The target is a DUF72 domain-containing protein from Staphylococcus hominis.

Target sequence: VKTYASHFPIVELDASYYAIQPERNIIKWINETPNRFQFVVKIHQALTLHADYRDYAESRDILFKQFKEMINPLKEHNKLAMVLVQFPPWFDCNVQNINYILYVRKQLTDIPMSIEFRHQSWFDNQYKE

Starting binder sequence: MKKRKFSSKFEKFLEALAENAESVEKVFENDEFVIFEVKLKDDDDATFYIVFDKNGRVYILNKKQYERFMKKVEEKEKQ

Here is the predicted structure of the unmutated complex.
């Protein structure tokens, strides 16, 4: 049981950051990897505010729907480990950005997600007398 | 009053969450990670779990995923 988590191969899918992938690509990657492979799928760049969602879809909700449809075969084949949500360096700790995280969670309720913060404001860095 | 070390790296995040949540409660802690249960005010299925690991990563899990994760944690600690 200890060897289970530490020995499974994990592959990060970065192509999804640049474009919503057609189903045939997802099926191809499922078939090209052994049954034990797990995928970490990087969320689309517009959904982490690196780019303007309007360049890709009429609304964020539509882009999220497209993203969820893209990863659904991974879920059905038990090969989806999680979605990686990496925010830009300027994404600081404030109410609006908290609300955006909650929006992302609501869109991805049935999918594990990892959040990666790059702005110092999310971290306490305090050593006091 | 003696000085205190802050043990939580994410106190500001948790404080901001708590302002809009019905509750934020610590439900697990060991030397690798800490887990909080969050219940939002306006969403019937809004209970979720935030895991903060020692490397500064944050994971968000629903109840089913949390239960699966904790089952693995309990198995590891028995070994």

All structures and binding outcomes here are computed predictions, not laboratory measurements.

Q: Is the mutant S8->K, K9->N, K12->R a predicted upgrade or downgrade on the starting binder?

A: A downgrade, so the start remains the parent sequence, the best design so far. In the binder's loop, N9 trades a backbone hydrogen bond with target D124 for one to F123. On helix 1, R12 approaches target K128, also positive. Either change could hurt.

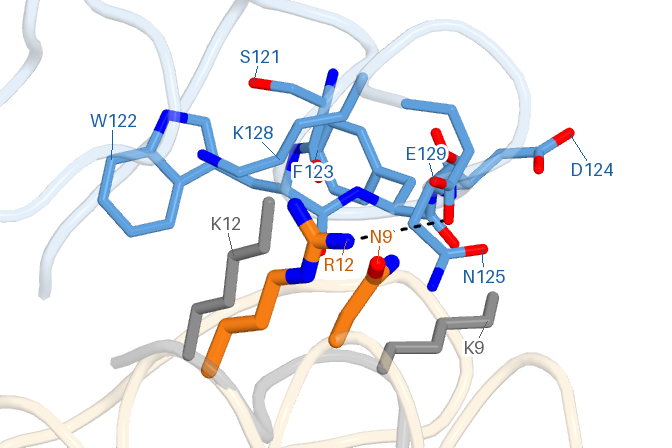
K9->N and K12->R near target F123, D124 and K128, with old side chains gray, new ones orange and target residues blue. Dashes in these pictures mark polar contacts in a single prediction; the text counts only contacts that most of the models share.

Q: Is K9->E, F10->R, F13->L predicted to bind more tightly than the parent sequence?

A: No, far less tightly. The mutant cannot be placed reliably. In the parent sequence, F10 rests on target F123, and F13 on target I98, F117 and W122, so removing both rings probably strips away important hydrophobic contact.

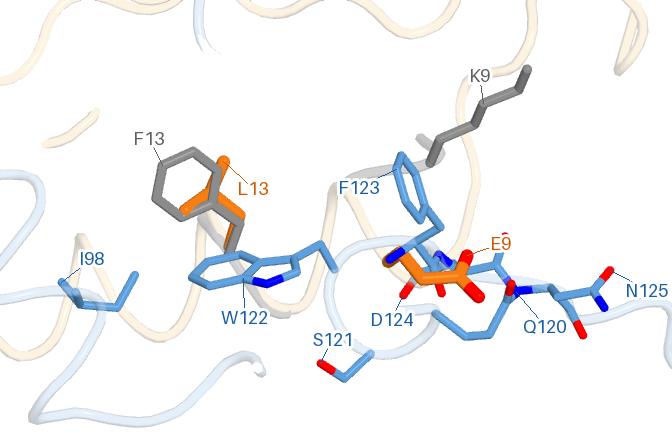
K9->E and F13->L overlaid on the parent sequence's pose, near target I98, W122 and D124.

Q: Would ordering L17->I, L61->E be expected to give me a better binder?

A: No, a much worse one, with no dependable pose. Binder L17, on helix 1, only grazes target I98 and L102, as L61 on strand 4 does target P112. Such light contacts do not explain the drop.

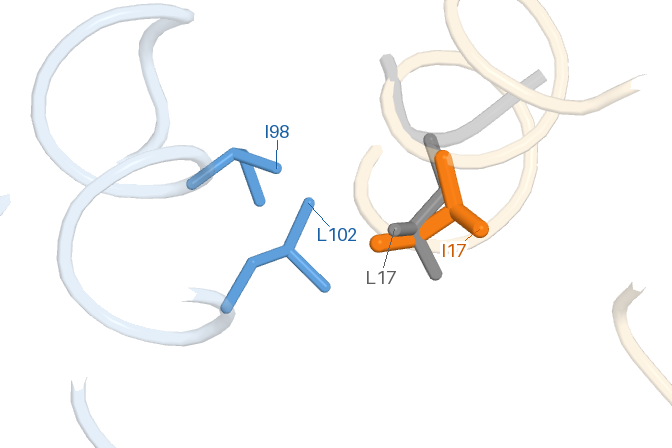
L17->I near target I98 and L102.

Q: How should K3->Q, F13->L, A16->V rank against the parent sequence in predicted binding?

A: Below it. Binder L13 keeps target I98 but loses F117 and W122, suggesting that leucine cannot replace the ring. V16 adds contact with target V95, while loop position 3 stays off the interface.

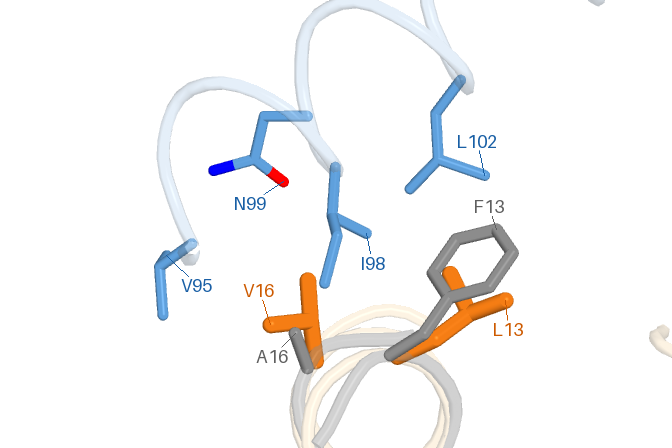
F13->L and A16->V near target V95 and I98.

Q: What happens to predicted binding when the binder carries F13->M, R57->H?

A: It deteriorates sharply, and no trustworthy pose emerges. Flexible methionine may fit the target's aromatic patch poorly, though the edit at 57, on strand 4 beside target I115 and E116, could contribute.

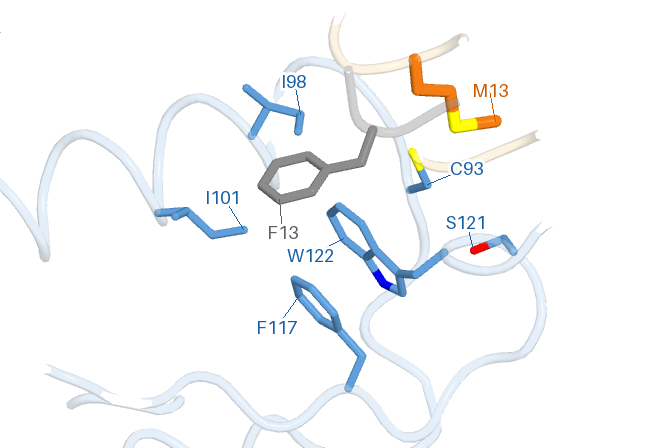
F13->M overlaid on the parent sequence's pose, near target I98, F117 and W122.

Q: Is modelled binding worse or better with F6->W, F13->N, R57->I?

A: Worse. The binder shifts, and polar N13 leaves target F117 and W122 to lie against N94, V95 and I98. Binder F10 moves onto target I98 and W122, perhaps compensating in part. I57 meets target E116, while W6 only skims the surface.

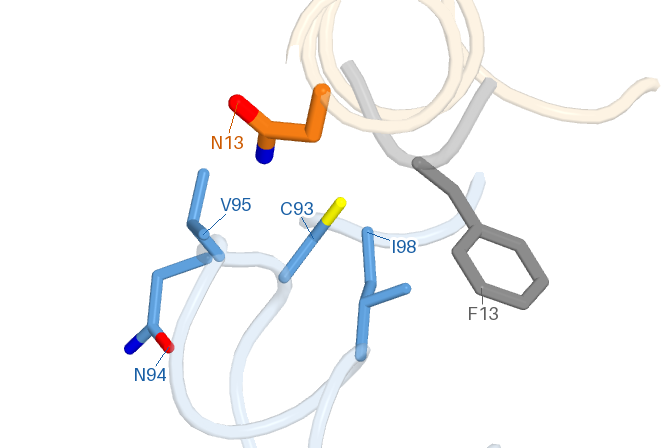
F13->N near target N94, V95 and I98.

Q: For predicted binding, is K9->Q, F10->Y, N20->E an upgrade or a downgrade?

A: A large upgrade, and this mutant becomes the parent sequence. In a shifted pose, Q9 keeps the backbone bond to target D124 and lies against F123 and Y127. Y10, still aromatic, reaches target F117 as well as F123. On helix 1, previously idle position 20 meets target V95 and I98, plausibly through glutamate's longer carbon stem. All three gain contacts, so none earns sole credit.

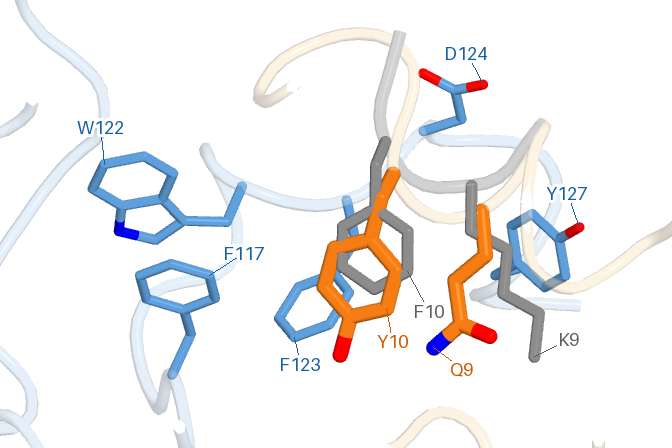
K9->Q and F10->Y near target F117, F123, D124 and Y127.

Q: Is Q9->N, F48->W expected to bind more tightly than the parent sequence?

A: No, far less tightly. The shorter N9 loses target Y127 and the D124 backbone bond, and binder E20 leaves target V95 and I98. W48, on strand 3, retains target L102 and R105, which points toward position 9 without clearing the bulkier tryptophan.

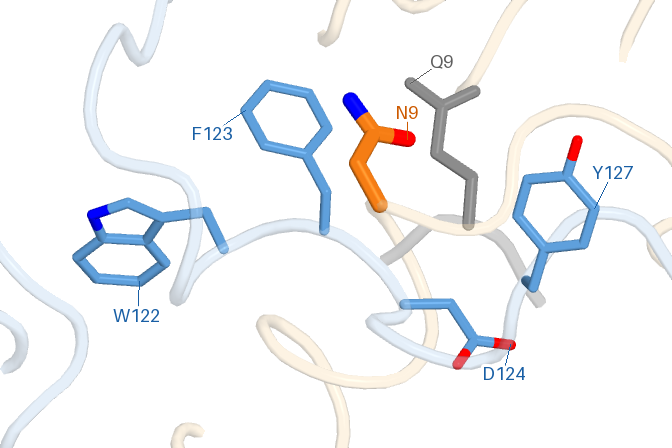
Q9->N near target F123, D124 and Y127.

Q: Would A16->F, T47->Y, Q65->L give me a better predicted binder?

A: No, a much worse one. On helix 2, L65 cannot form glutamine's hydrogen bond to the target D110 backbone, and also loses target P112. Bulky F16 touches more of the target, but the pose moves, separating binder E20 from target I98 and binder F48 from target R105. Y47 makes no lasting contact.

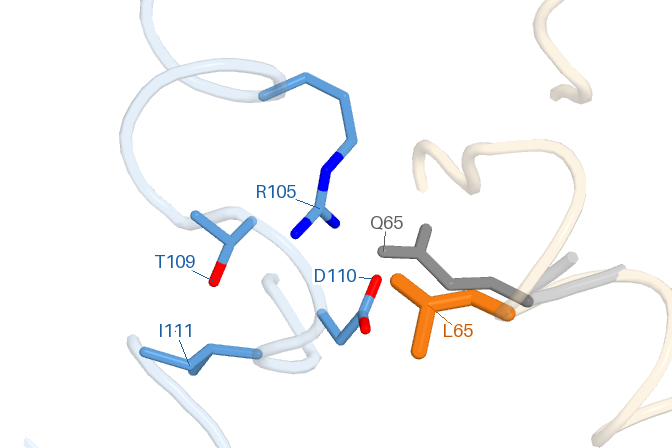
Q65->L near target T109 and D110.

Q: Where does S8->V, F48->S rank against the parent sequence in computed binding?

A: Far below. V8 lacks the hydroxyl that probably bonded to target Y127, and the loop slips: binder S7 replaces Q9 opposite target D124, and Y10 loses target F117 and F123. S48 hydrogen-bonds to target R105 but gives up the ring's cover of target L102.

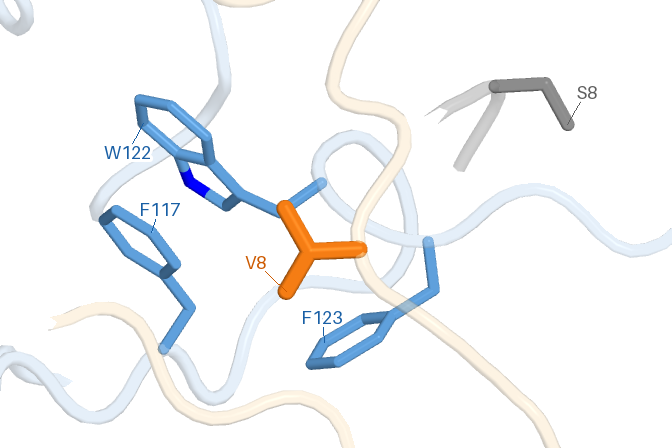
S8->V near target W122 and F123.

Q: What happens to modelled binding with Q9->S, Y59->M?

A: It deteriorates. Small S9 loses the backbone bond to target D124 and only brushes F123 and Y127. On strand 4, M59 keeps target M82 but loses S114. A new salt bridge from binder D43 to target R105 apparently cannot compensate.

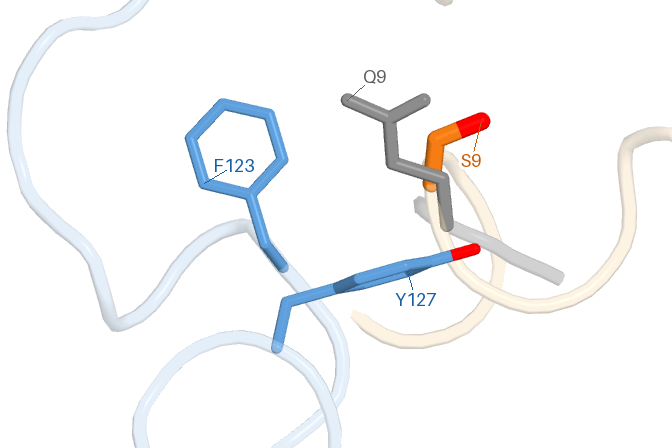
Q9->S near target F123 and Y127.

Q: Is predicted binding worse or better with F13->Y, F48->V, Q65->E?

A: Far worse, with no reliable placement. Tyrosine may push a hydroxyl into the target's hydrophobic patch, valine offers less surface to target L102, and glutamate could repel target D110. These possibilities cannot be separated.

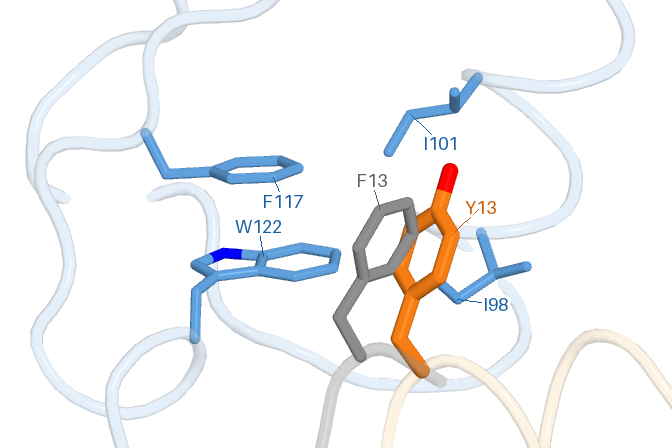
F13->Y near target I98, F117 and W122.

Q: Is A16->L, G56->R a predicted upgrade or downgrade?

A: An upgrade, making this the new parent sequence. Where alanine reached only target I98, L16 also covers C93 and N94. R56 gives strand 4 a long side chain against target F123. Binder K12 and E20 gain hydrogen bonds to target C93 and N99 respectively, although Y10 loses target F117 and E20 loses target I98. Either edit may drive the gain.

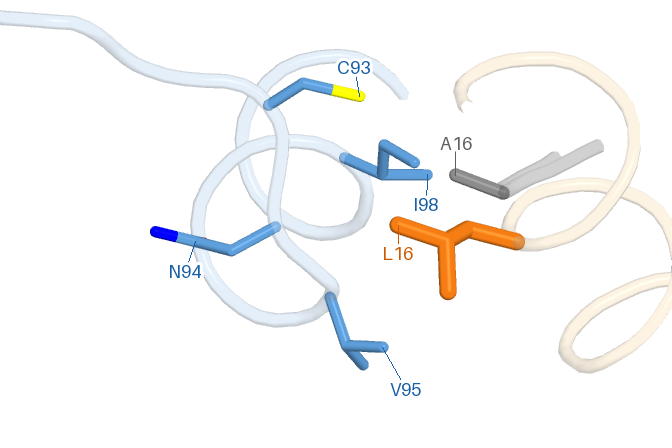
A16->L near target C93, N94 and I98.

Q: Is E11->A, K12->R, L61->F predicted to bind more tightly than the parent sequence?

A: No, about as tightly, so it is not kept. On helix 1, A11 sheds both a like-charge approach and a hydrogen bond to target D124. R12 touches target C93 without bonding to it, while F61 settles against target P112. Gains and losses may cancel.

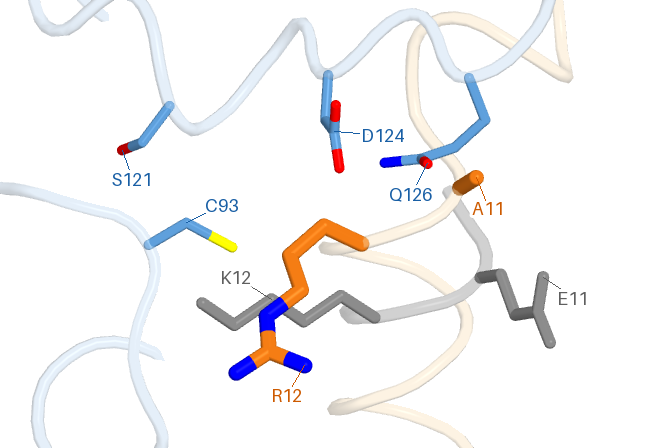
K12->R and E11->A near target C93 and D124.

Q: Should I expect a better binder from ordering L17->F, R57->L?

A: No, the prediction is much worse. L57 cannot make arginine's salt bridge to target E116 or its hydrogen bond to S114. F17 presses more fully on target I98 and L102, but binder E20 loses its bond to target N99. The lost polar contacts are a plausible cause.

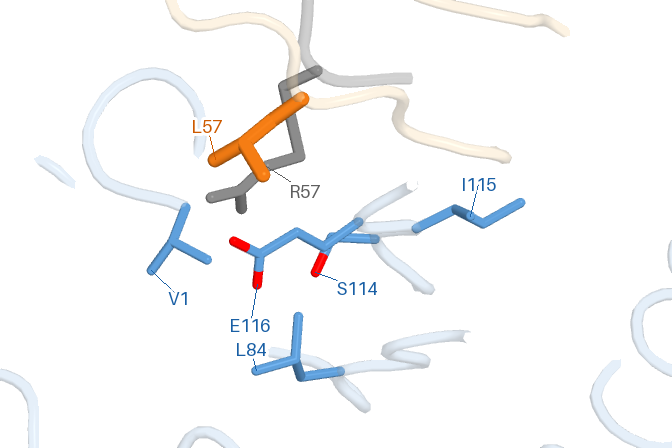
R57->L near target V1, S114 and E116.

Q: How should E11->A, L61->F rank in predicted binding?

A: Level with the parent sequence, which stays. With K12 retained, A11 again loosens contact with target D124 and F61 again meets target P112. This suggests that K12->R made little difference alongside these edits.

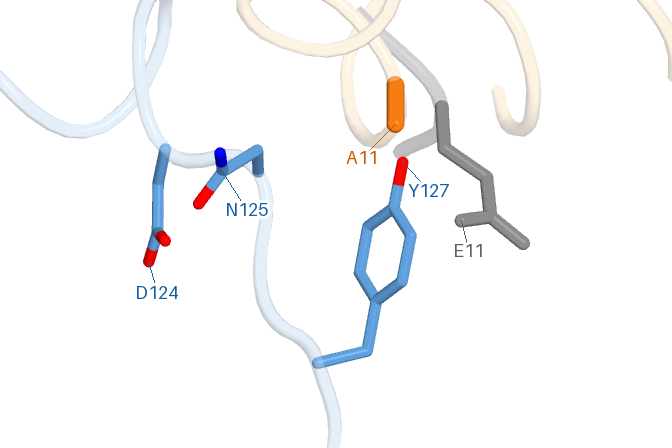
E11->A near target D124.

Q: What happens to computed binding when the binder carries D43->E, D45->V, R56->G?

A: It deteriorates. G56 gives up most contact with target F123, consistent with arginine being useful there. However, the loop edits also put V45 against target K106, and binder N62 loses its bond to the target T109 backbone, so the cause is not isolated.

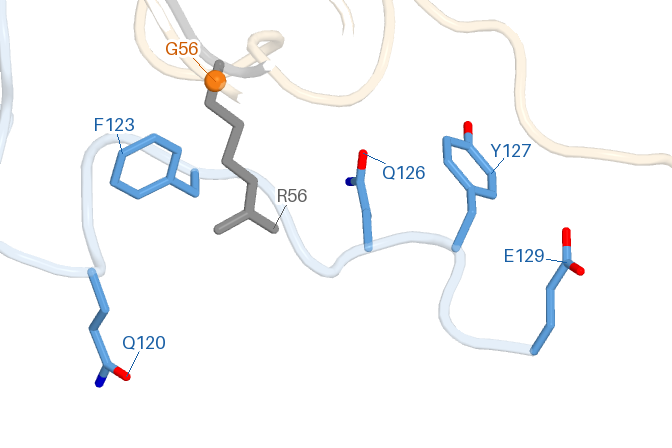
R56->G near target F123 and Y127.

The best predicted design overall carries K9->Q, F10->Y, A16->L, N20->E and G56->R. It ranks far above the start, with a confidently modelled interface.

Final sequence: MKKRKFSSQYEKFLELLAEEAESVEKVFENDEFVIFEVKLKDDDDATFYIVFDKNRRVYILNKKQYERFMKKVEEKEKQ

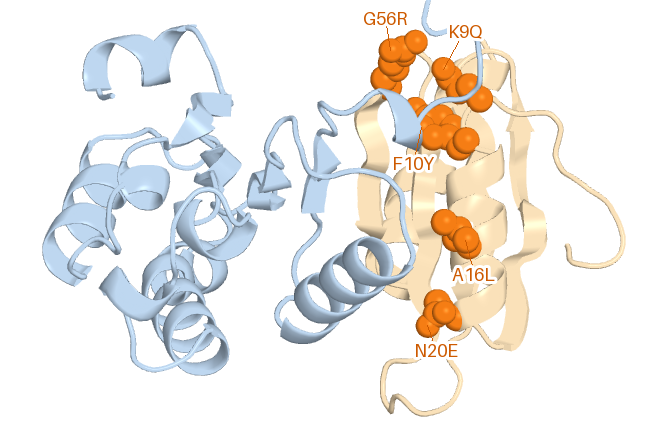
The final complex, with the target pale blue, the binder pale orange and side chains that differ from the start as orange spheres.

The predictions favor a binder whose strand 4 pairs with the target backbone, V58 with target I115 and I60 with target M113. Around that pairing they favor R57 opposite target E116, Y59 over target M82, and hydrogen-bonding N62 and Q65 beside target T109 and D110. Hydrophobic contact is best supplied by phenylalanine at 13, against target I98, F117 and W122, and at 48, against target L102 and R105.

The favored edits, supported only in groups, put glutamine at 9, an aromatic ring at 10 and arginine at 56 near target F123 and D124, with leucine at 16 and glutamate at 20 along target C93 to N99. The predictions argue against replacing binder F13 or F48, shortening the side chain at 9, or removing the polar groups at 57 and 65.